# Reading a binder interface on bS6c, one mutation at a time

Target, small ribosomal subunit protein bS6c from Pavlovaceae: MEKSVYRKYKTFVFFQPNLEKNAVLEILTKYYKTLSNKGSKFCFQNLGTKLFSYPIKGFSSGTYVQMTYIGNGELVKEISKQLSITESVIRHITIKKEDS

Starting binder, an 83-residue minibinder: GYEKLYELILDVLRSKSKEQKENRTFKLLDEVIKRVKGDKKKYLKILKAIVKYLMIGPGEEPSDKEKEEIAKKVVEIIKEVLQ

Modelled complex:
């Protein structure tokens, strides 16, 4: 069953550019709480503010966070759902990393 | 001891690539998982400290002395949680 196969995933998240550090940390709590409950290991990396070529949802830039985690399709779907309902998340995309 | 935790945290802070930071963070979490012995509340408290203190953005890179102080702070939080 595909959902039982554990792989490395990278989810790239752009937050609104003017969020305070504490606000970003509180939002991230929900995500790493979800990851933890599924037994996933993870690493979050703040990659800084990036300018967009065109405005996205009225923003010209965003704060870029990379979330690397070990999981399956069910976990990816849950994380994506939580990101989609988070008001301060401008955009997110998840890629699957192959072993090798 | 907490010397192993200190060194693992310092390794994360001294990482020179995104991939090295990932691998070192996974090693740190393996050790934390062993020490919390399945206590989810303790694990989440420690994760909060790890994310808060180790997610450093570009242009905010601490000096090596500051990294040592951050690692000591995180170890003290872990000690308090595990007591």
């Amino acid at each position: 069953m595909e959902k039982s196969v554990y792989r490395k995933y990278k989810t790239f998240v752009f937050f609104q550019p003017n969020l305070e550090k504490n606000a970003v940390l509180e939002i991230l709590t929900k995500y790493y709480k979800t990851l933890s409950n599924k037994g996933s290991k993870f690493c979050f990396q703040n990659l800084g503010t990036k300018l967009f070529s065109y405005p996205i949802k009225g923003f010209s830039s965003g704060t870029y966070v990379q979330m690397t985690y070990i999981g399956n399709g069910e976990l990816v779907k849950e994380i994506s759902k939580q990101l989609s309902i988070t008001e301060s998340v401008i955009r997110h995309i998840t890629i699957k990393k192959e072993d090798s | 001891g907490y010397e192993k935790l200190y060194e693992l945290i310092l390794d994360v802070l001294r990482s020179k690539s995104k991939e090295q930071k990932e691998n070192r963070t996974f090693k740190l979490l393996d050790e934390v998982i062993k020490r919390v012995k399945g206590d989810k509340k303790k694990y989440l408290k420690i994760l909060k400290a790890i994310v808060k203190y180790l997610m450093i953005g570009p242009g905010e890179e601490p000096s090596d002395k500051e990294k040592e102080e951050i690692a000591k702070k995180v170890v003290e939080i872990i000690k308090e949680v595990l007591q």

Every structure and every binding outcome described here is a computer prediction, not a laboratory measurement.

## Trial 1: K18→G + L47→H

Together, these mutations in helices 2 and 3 are predicted to diminish binding, so the parent, here the starting design, stays. K18 packs on target Q45 and bonds to it through its backbone; G18 keeps only the backbone hydrogen bond. L47 packs on target Y32 and F42, whereas H47 gives up Y32 and gains a hydrogen bond to the backbone of F42. Lost side-chain packing at both positions may explain the result, but the pair cannot be separated.

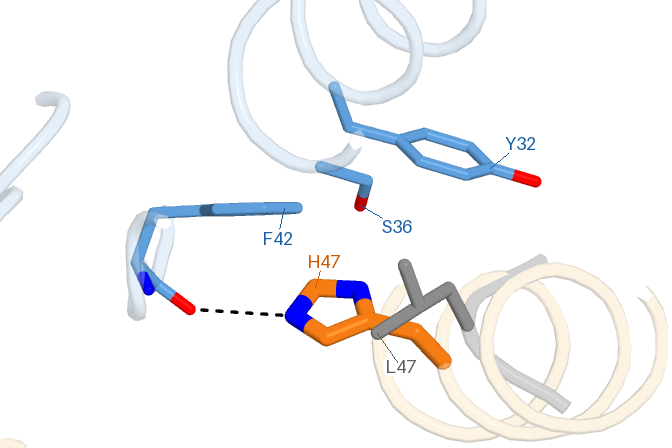
L47→H beside target Y32, S36 and F42, with the old side chain in gray, the new one in orange and the target's residues in blue. Throughout, dashed lines are the polar contacts of just the one model drawn; only those that persist from model to model count as bonds in the text.

## Trial 2: L47→Y

On its own, this helix 3 mutation is predicted to be strongly damaging, and the parent is kept. Yet Y47 holds the leucine's contacts with target Y32 and F42, adds F44, and hydrogen-bonds to the backbone of F42. The local contacts therefore do not explain the loss. Tyrosine's extra bulk may carry a cost that a contact list misses.

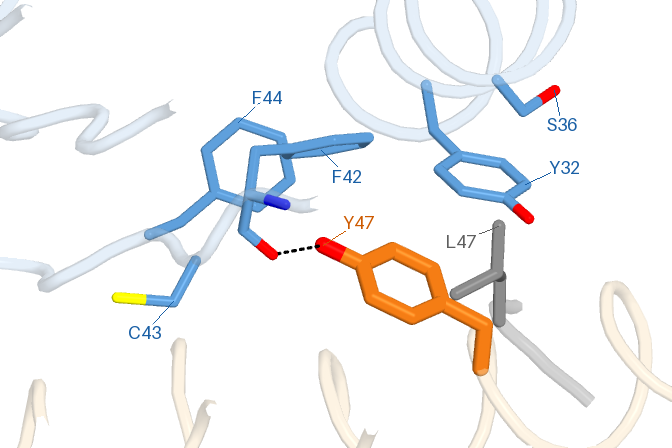
L47→Y with target Y32, S36, F42, C43 and F44.

## Trial 3: E22→L + D30→P

With both helix 2 mutations in place, the design is far less likely to bind, by the model, and the parent stands. In the parent, E22 forms a salt bridge with target K10, hydrogen-bonds to Q66 and T68, and packs on C43 and T68; D30 forms a salt bridge with target K41. The model finds no dependable placement for the double mutant, so no new contacts can be read. Removing two negative charges that face lysines is a likely contributor, though proline can also disturb a helix.

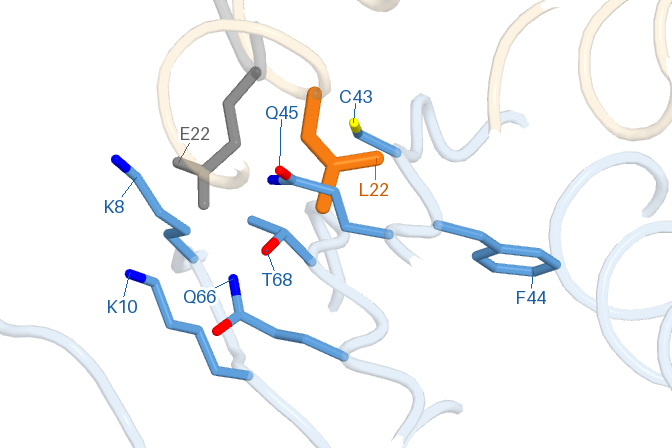
E22→L, laid onto the earlier design's pose, near target K8, K10, C43, F44, Q45, Q66 and T68.

## Trial 4: D30→Y

This single mutation is predicted to diminish binding severely; the parent is unchanged. D30, in helix 2, pairs its negative charge with target K41. Tyrosine is bulkier and carries no such charge, and again the model cannot settle on a trustworthy pose. The likely problem is the lost charge, the added size, or both.

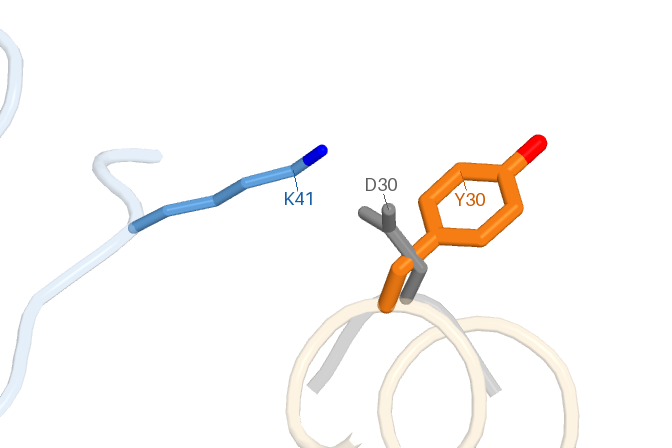
D30→Y near target K41.

## Trial 5: F26→Y + L44→M + P58→L

This trio is predicted to be tolerated, with binding about level, so the parent remains. In helix 2, Y26 still packs on target K41 and F42 but leaves I70. In helix 3, M44 keeps target K33 and drops Y32. In the loop, L58 loses the proline's packing on target L47 and G48. E22 also loses its salt bridge and hydrogen bonds, while M55 gains packing on target F42 and C43. Gains and losses may offset one another, but the individual effects stay hidden.

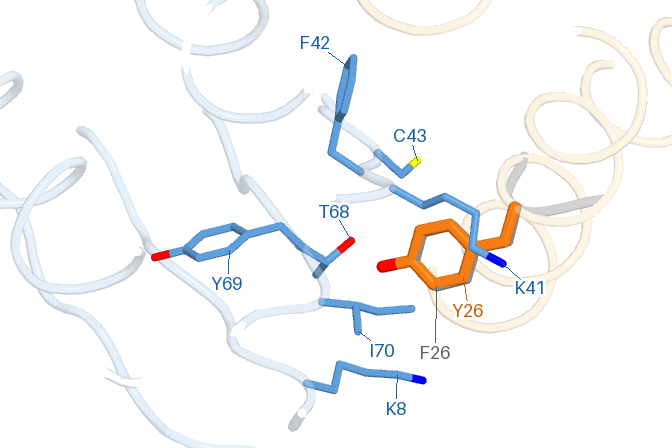
F26→Y with target K8, K41, F42, C43, T68, Y69 and I70.

## Trial 6: K21→D

Binding is predicted to weaken with this helix 2 mutation, and the parent is retained. K21 packs on target Q45; D21 makes only marginal contact with Q45 and C43. Aspartate's shorter side chain probably reaches the surface less well. Nearby, E22 loses its hydrogen bonds to target Q66 and T68.

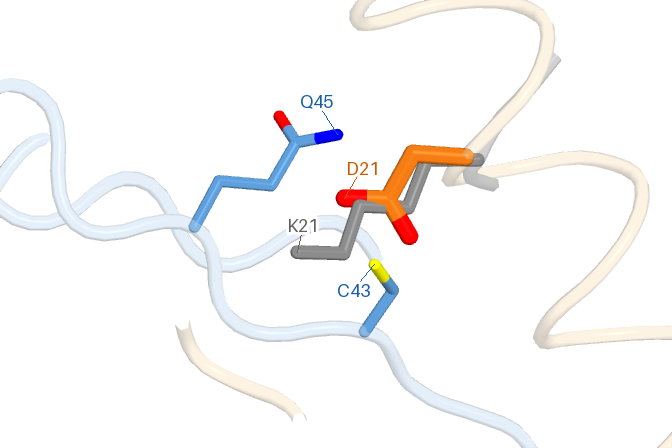
K21→D near target C43 and Q45.

## Trial 7: K21→M + L29→Q

The pair is predicted to boost binding, and this design becomes the parent. Both mutations lie in helix 2. M21 continues to pack on target Q45, now without a charge. Q29 keeps the leucine's packing on target K41 and adds a hydrogen bond to the backbone of F42, a polar interaction leucine's side chain cannot make. That bond may help, but the two mutations were not tested apart.

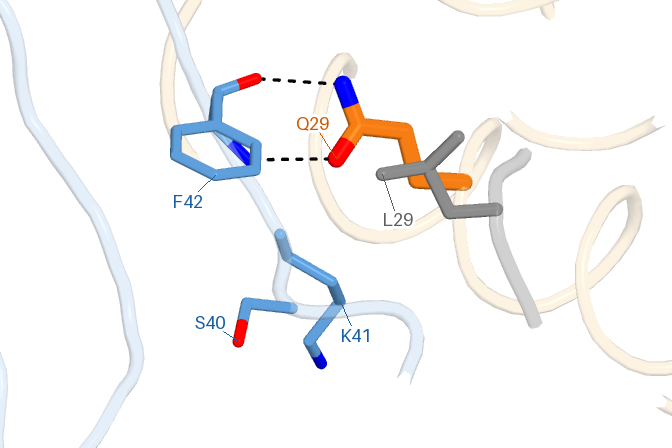
L29→Q with target S40, K41 and F42.

## Trial 8: M55→F

Changing this loop residue is predicted to be advantageous, and the mutation is carried into the new parent. M55 packs on target E20, K21 and F44. F55 leaves E20 but reaches V24, L25, L28, Q45, N46 and V65 while keeping K21 and F44, and its backbone hydrogen-bonds to K21. A large aromatic side chain appears to fill this mostly greasy patch better than methionine does.

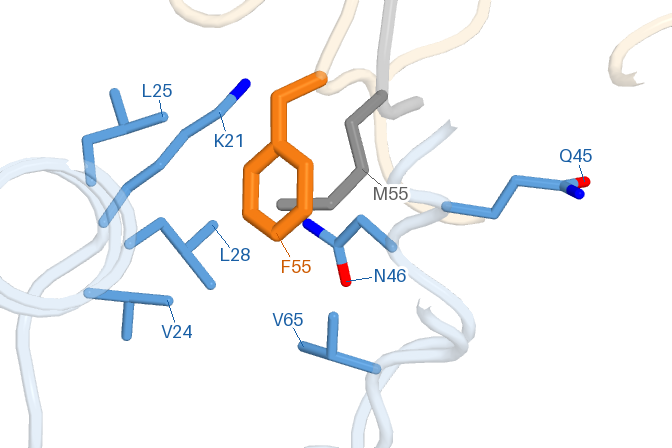
M55→F among target K21, V24, L25, L28, Q45, N46 and V65.

## Trial 9: K41→E

This helix 3 mutation is predicted to be neutral, leaving the parent in place. The binder's K41 has no steady contact with the target, and neither does E41. Even a full reversal of charge seems to matter little here, probably because the position lies away from the interface.

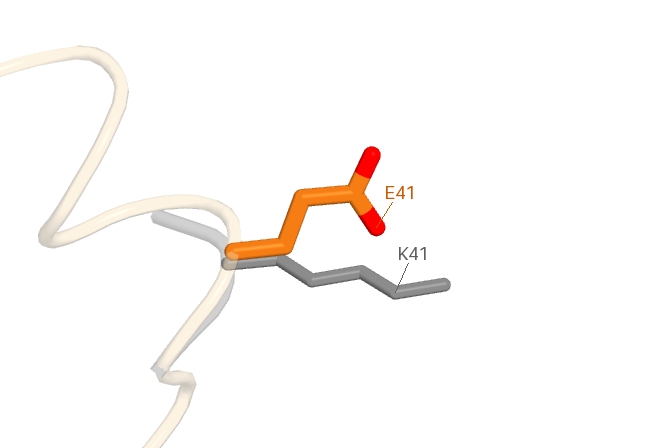
K41→E on the binder, with no target residue close enough to be drawn.

## Trial 10: F55→I

Binding is predicted to fall sharply, and the parent keeps F55. Isoleucine retains packing only on target F44 and N46, losing K21, V24, L25, L28, Q45 and V65 along with the backbone hydrogen bond to K21. It is greasy too, so hydrophobic character alone seems insufficient; the aromatic ring's size and reach probably matter.

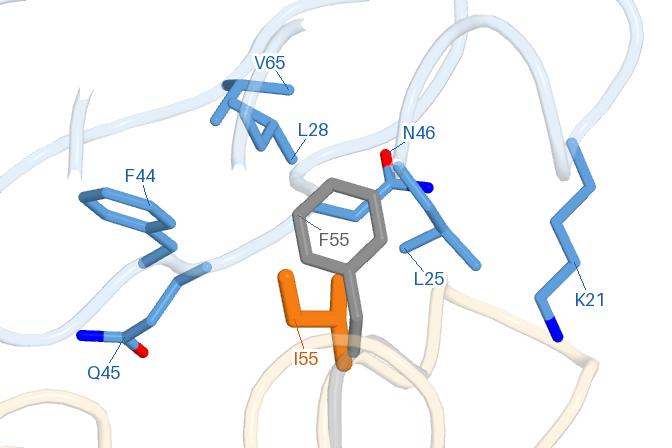
F55→I with target K21, L25, L28, F44, Q45, N46 and V65.

## Trial 11: Q29→K + L44→I

The double mutant is far less likely to bind, by the model, so the parent is not replaced. Yet K29, in helix 2, keeps both the packing on target F42 and the hydrogen bond to its backbone, and I44, in helix 3, still packs on target K33. Elsewhere, D30 loses packing on target K41 and V51 loses F42. These modest shifts do not account for so large a drop, nor do they show which mutation causes it.

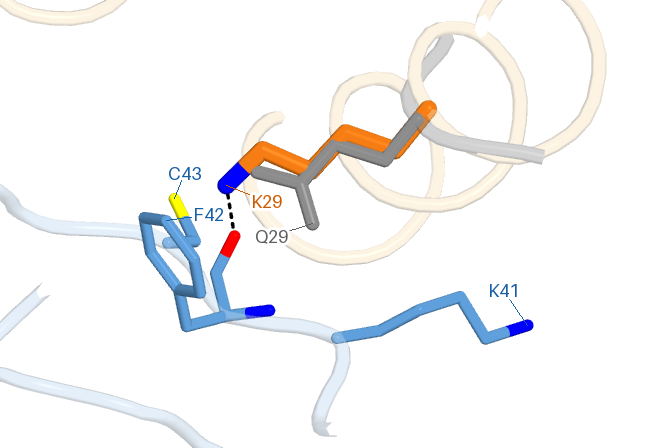
Q29→K near target K41, F42 and C43.

## Trial 12: M21→E

Swapping methionine for glutamate in helix 2 is predicted to make essentially no difference; the parent stays. M21 packs on target C43 and Q45. E21 gives up C43 but keeps Q45 and hydrogen-bonds to it. The new polar contact may compensate for the lost packing, so a negative charge is not in itself excluded here.

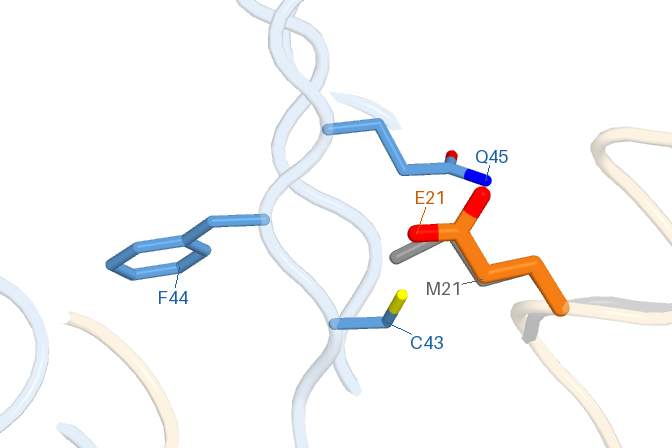
M21→E with target C43, F44 and Q45.

## Trial 13: T25→I + P58→N

This combination is predicted to be highly damaging, and the parent holds. I25, in helix 2, still packs on target C43, while N58, in the loop, nearly loses the proline's packing on target L47 and G48. K18, M21 and Q29 each lose a contact as well. P58→L also gave up the proline's packing, in a trio that was tolerated, so that loss alone may not be the explanation.

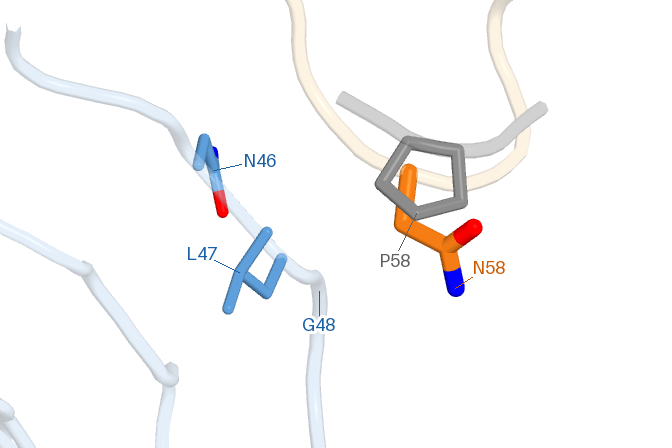
P58→N near target N46, L47 and G48.

## Trial 14: D30→N

Here the model sees no real change, and the parent remains. D30 packs on target K41 and forms a salt bridge with it; N30 keeps the packing and replaces the salt bridge with a hydrogen bond. Asparagine is close to aspartate in size and still polar, which may be why losing the charge is tolerated.

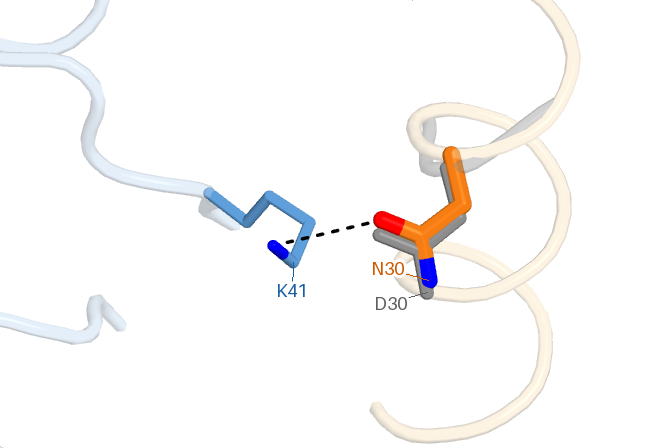
D30→N beside target K41.

## Trial 15: K18→I

This helix 2 mutation is predicted to be tolerated without gain, so the parent is kept. I18 preserves packing on target Q45, adds packing on target L47, and forms a backbone hydrogen bond to Q45. The position evidently accepts a greasy side chain, although the extra contacts bring no predicted benefit.

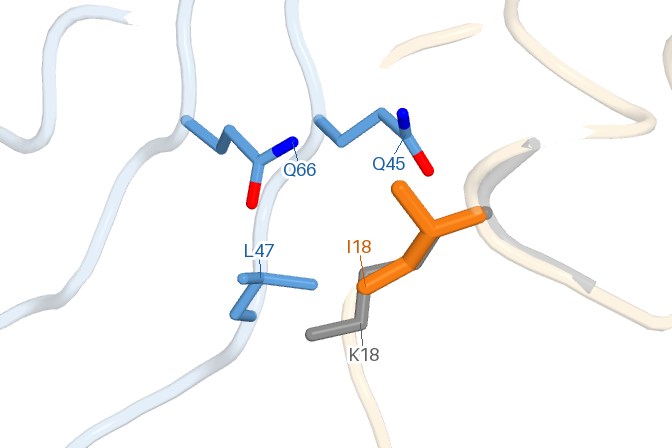
K18→I with target Q45, L47 and Q66.

## Trial 16: E22→A + E60→R

Together, these mutations are predicted to diminish binding greatly, and the parent survives. E22, in helix 2, has salt bridges with target K8 and K10 and hydrogen bonds to Q66 and T68; A22 retains only packing on T68. E60, in the loop, has a salt bridge with target K21, while R60 has no steady contact. Lost charge pairing is a reasonable explanation, though its two sources cannot be weighed separately.

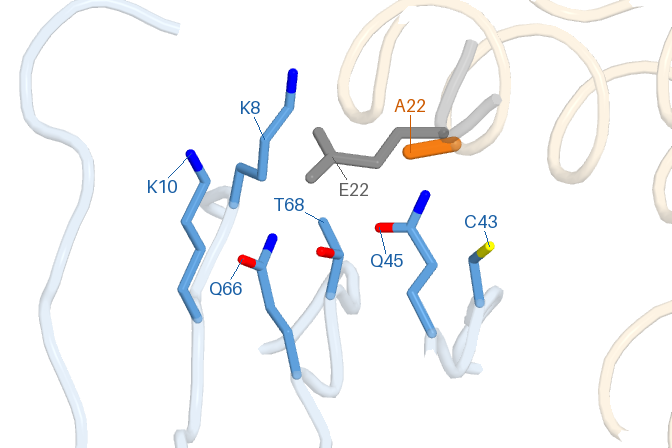
E22→A with target K8, K10, C43, Q45, Q66 and T68.

## Trial 17: E22→Q + V51→I + F55→V

The triple mutant is much less likely to bind, by the model, and the parent stays. Q22 keeps packing on target C43 and T68 and some hydrogen bonding, but loses the salt bridges with K8 and K10. In helix 3, I51 gains target L25, L28 and F44. In the loop, V55 retains only F44 from the wide contact set of F55. That shrinkage probably contributes, as F55→I alone was also harmful, but the shares remain unknown.

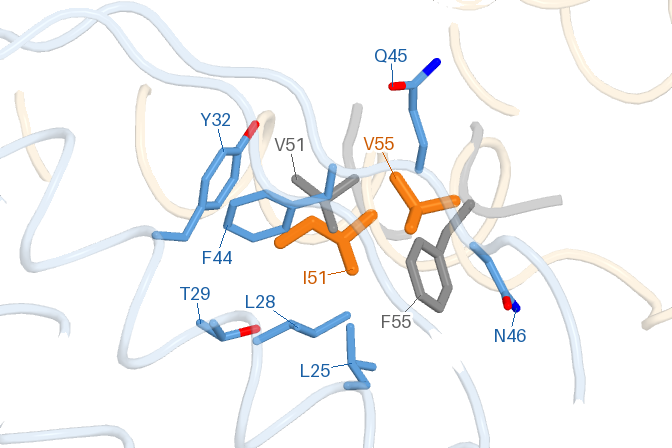
F55→V and V51→I with target L25, L28, T29, Y32, F44, Q45 and N46.

## Trial 18: K18→R + E19→D + L47→Q

This set is predicted to boost binding, and all three mutations enter the new parent. In helix 2, R18 packs on target L47 and makes a backbone hydrogen bond to Q45, while D19 gains a salt bridge with target K10. In helix 3, Q47 keeps packing on target F42 but releases Y32. The new charge pair may help, but no mutation here can be credited alone.

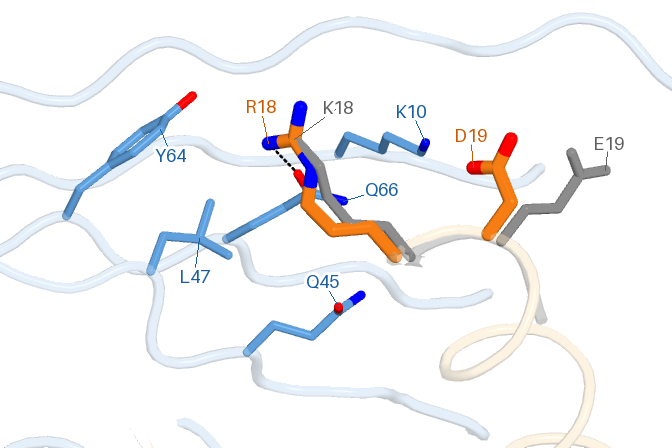
K18→R and E19→D with target K10, Q45, L47, Y64 and Q66.

## The best design

The last parent is the best design overall, with predicted binding far better than the start's. It carries K18→R, E19→D, K21→M, L29→Q, L47→Q and M55→F.

Final binder: GYEKLYELILDVLRSKSRDQMENRTFKLQDEVIKRVKGDKKKYLKIQKAIVKYLFIGPGEEPSDKEKEEIAKKVVEIIKEVLQ

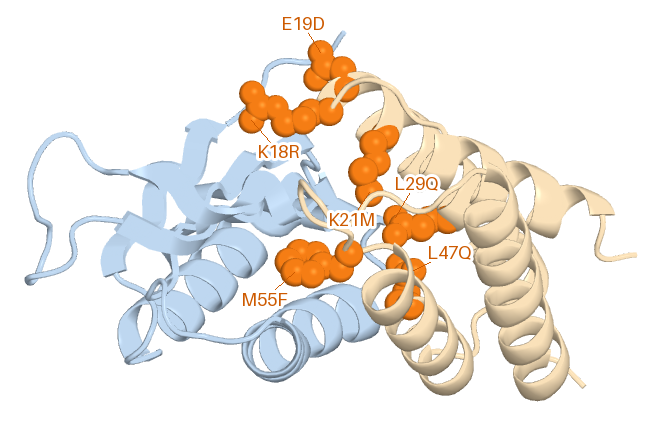
The whole final complex, with the target in pale blue, the binder in pale orange and the side chains that differ from the start as orange spheres.

## What this target wants from a binder

The predictions most clearly favor a large aromatic side chain at binder position 55, where phenylalanine covers target K21, V24, L25, L28, F44, Q45, N46 and V65. Isoleucine alone is strongly unfavorable there, and valine fails within a combination.

Along helix 2, the target's lysines favor acidic or small polar partners. E22 faces K8 and K10, and every set that replaces it does far worse, though never in isolation. At position 30, facing target K41, aspartate and asparagine perform alike, while tyrosine is strongly disfavored. Position 21 seems to need reach more than a particular charge: methionine and glutamate are equivalent, but short aspartate falls behind lysine. Glutamine at 29 appears in a successful pair, and lysine there in a failed one.

In helix 3, position 47 should avoid tyrosine. Glutamine is accepted there as part of a favorable set, so a polar side chain is not ruled out. Position 18 is more forgiving, with lysine and isoleucine nearly equal. The predictions thus favor filling the greasy patch, answering the lysines, and distrusting contact counts alone: Y47 gains contacts and still loses.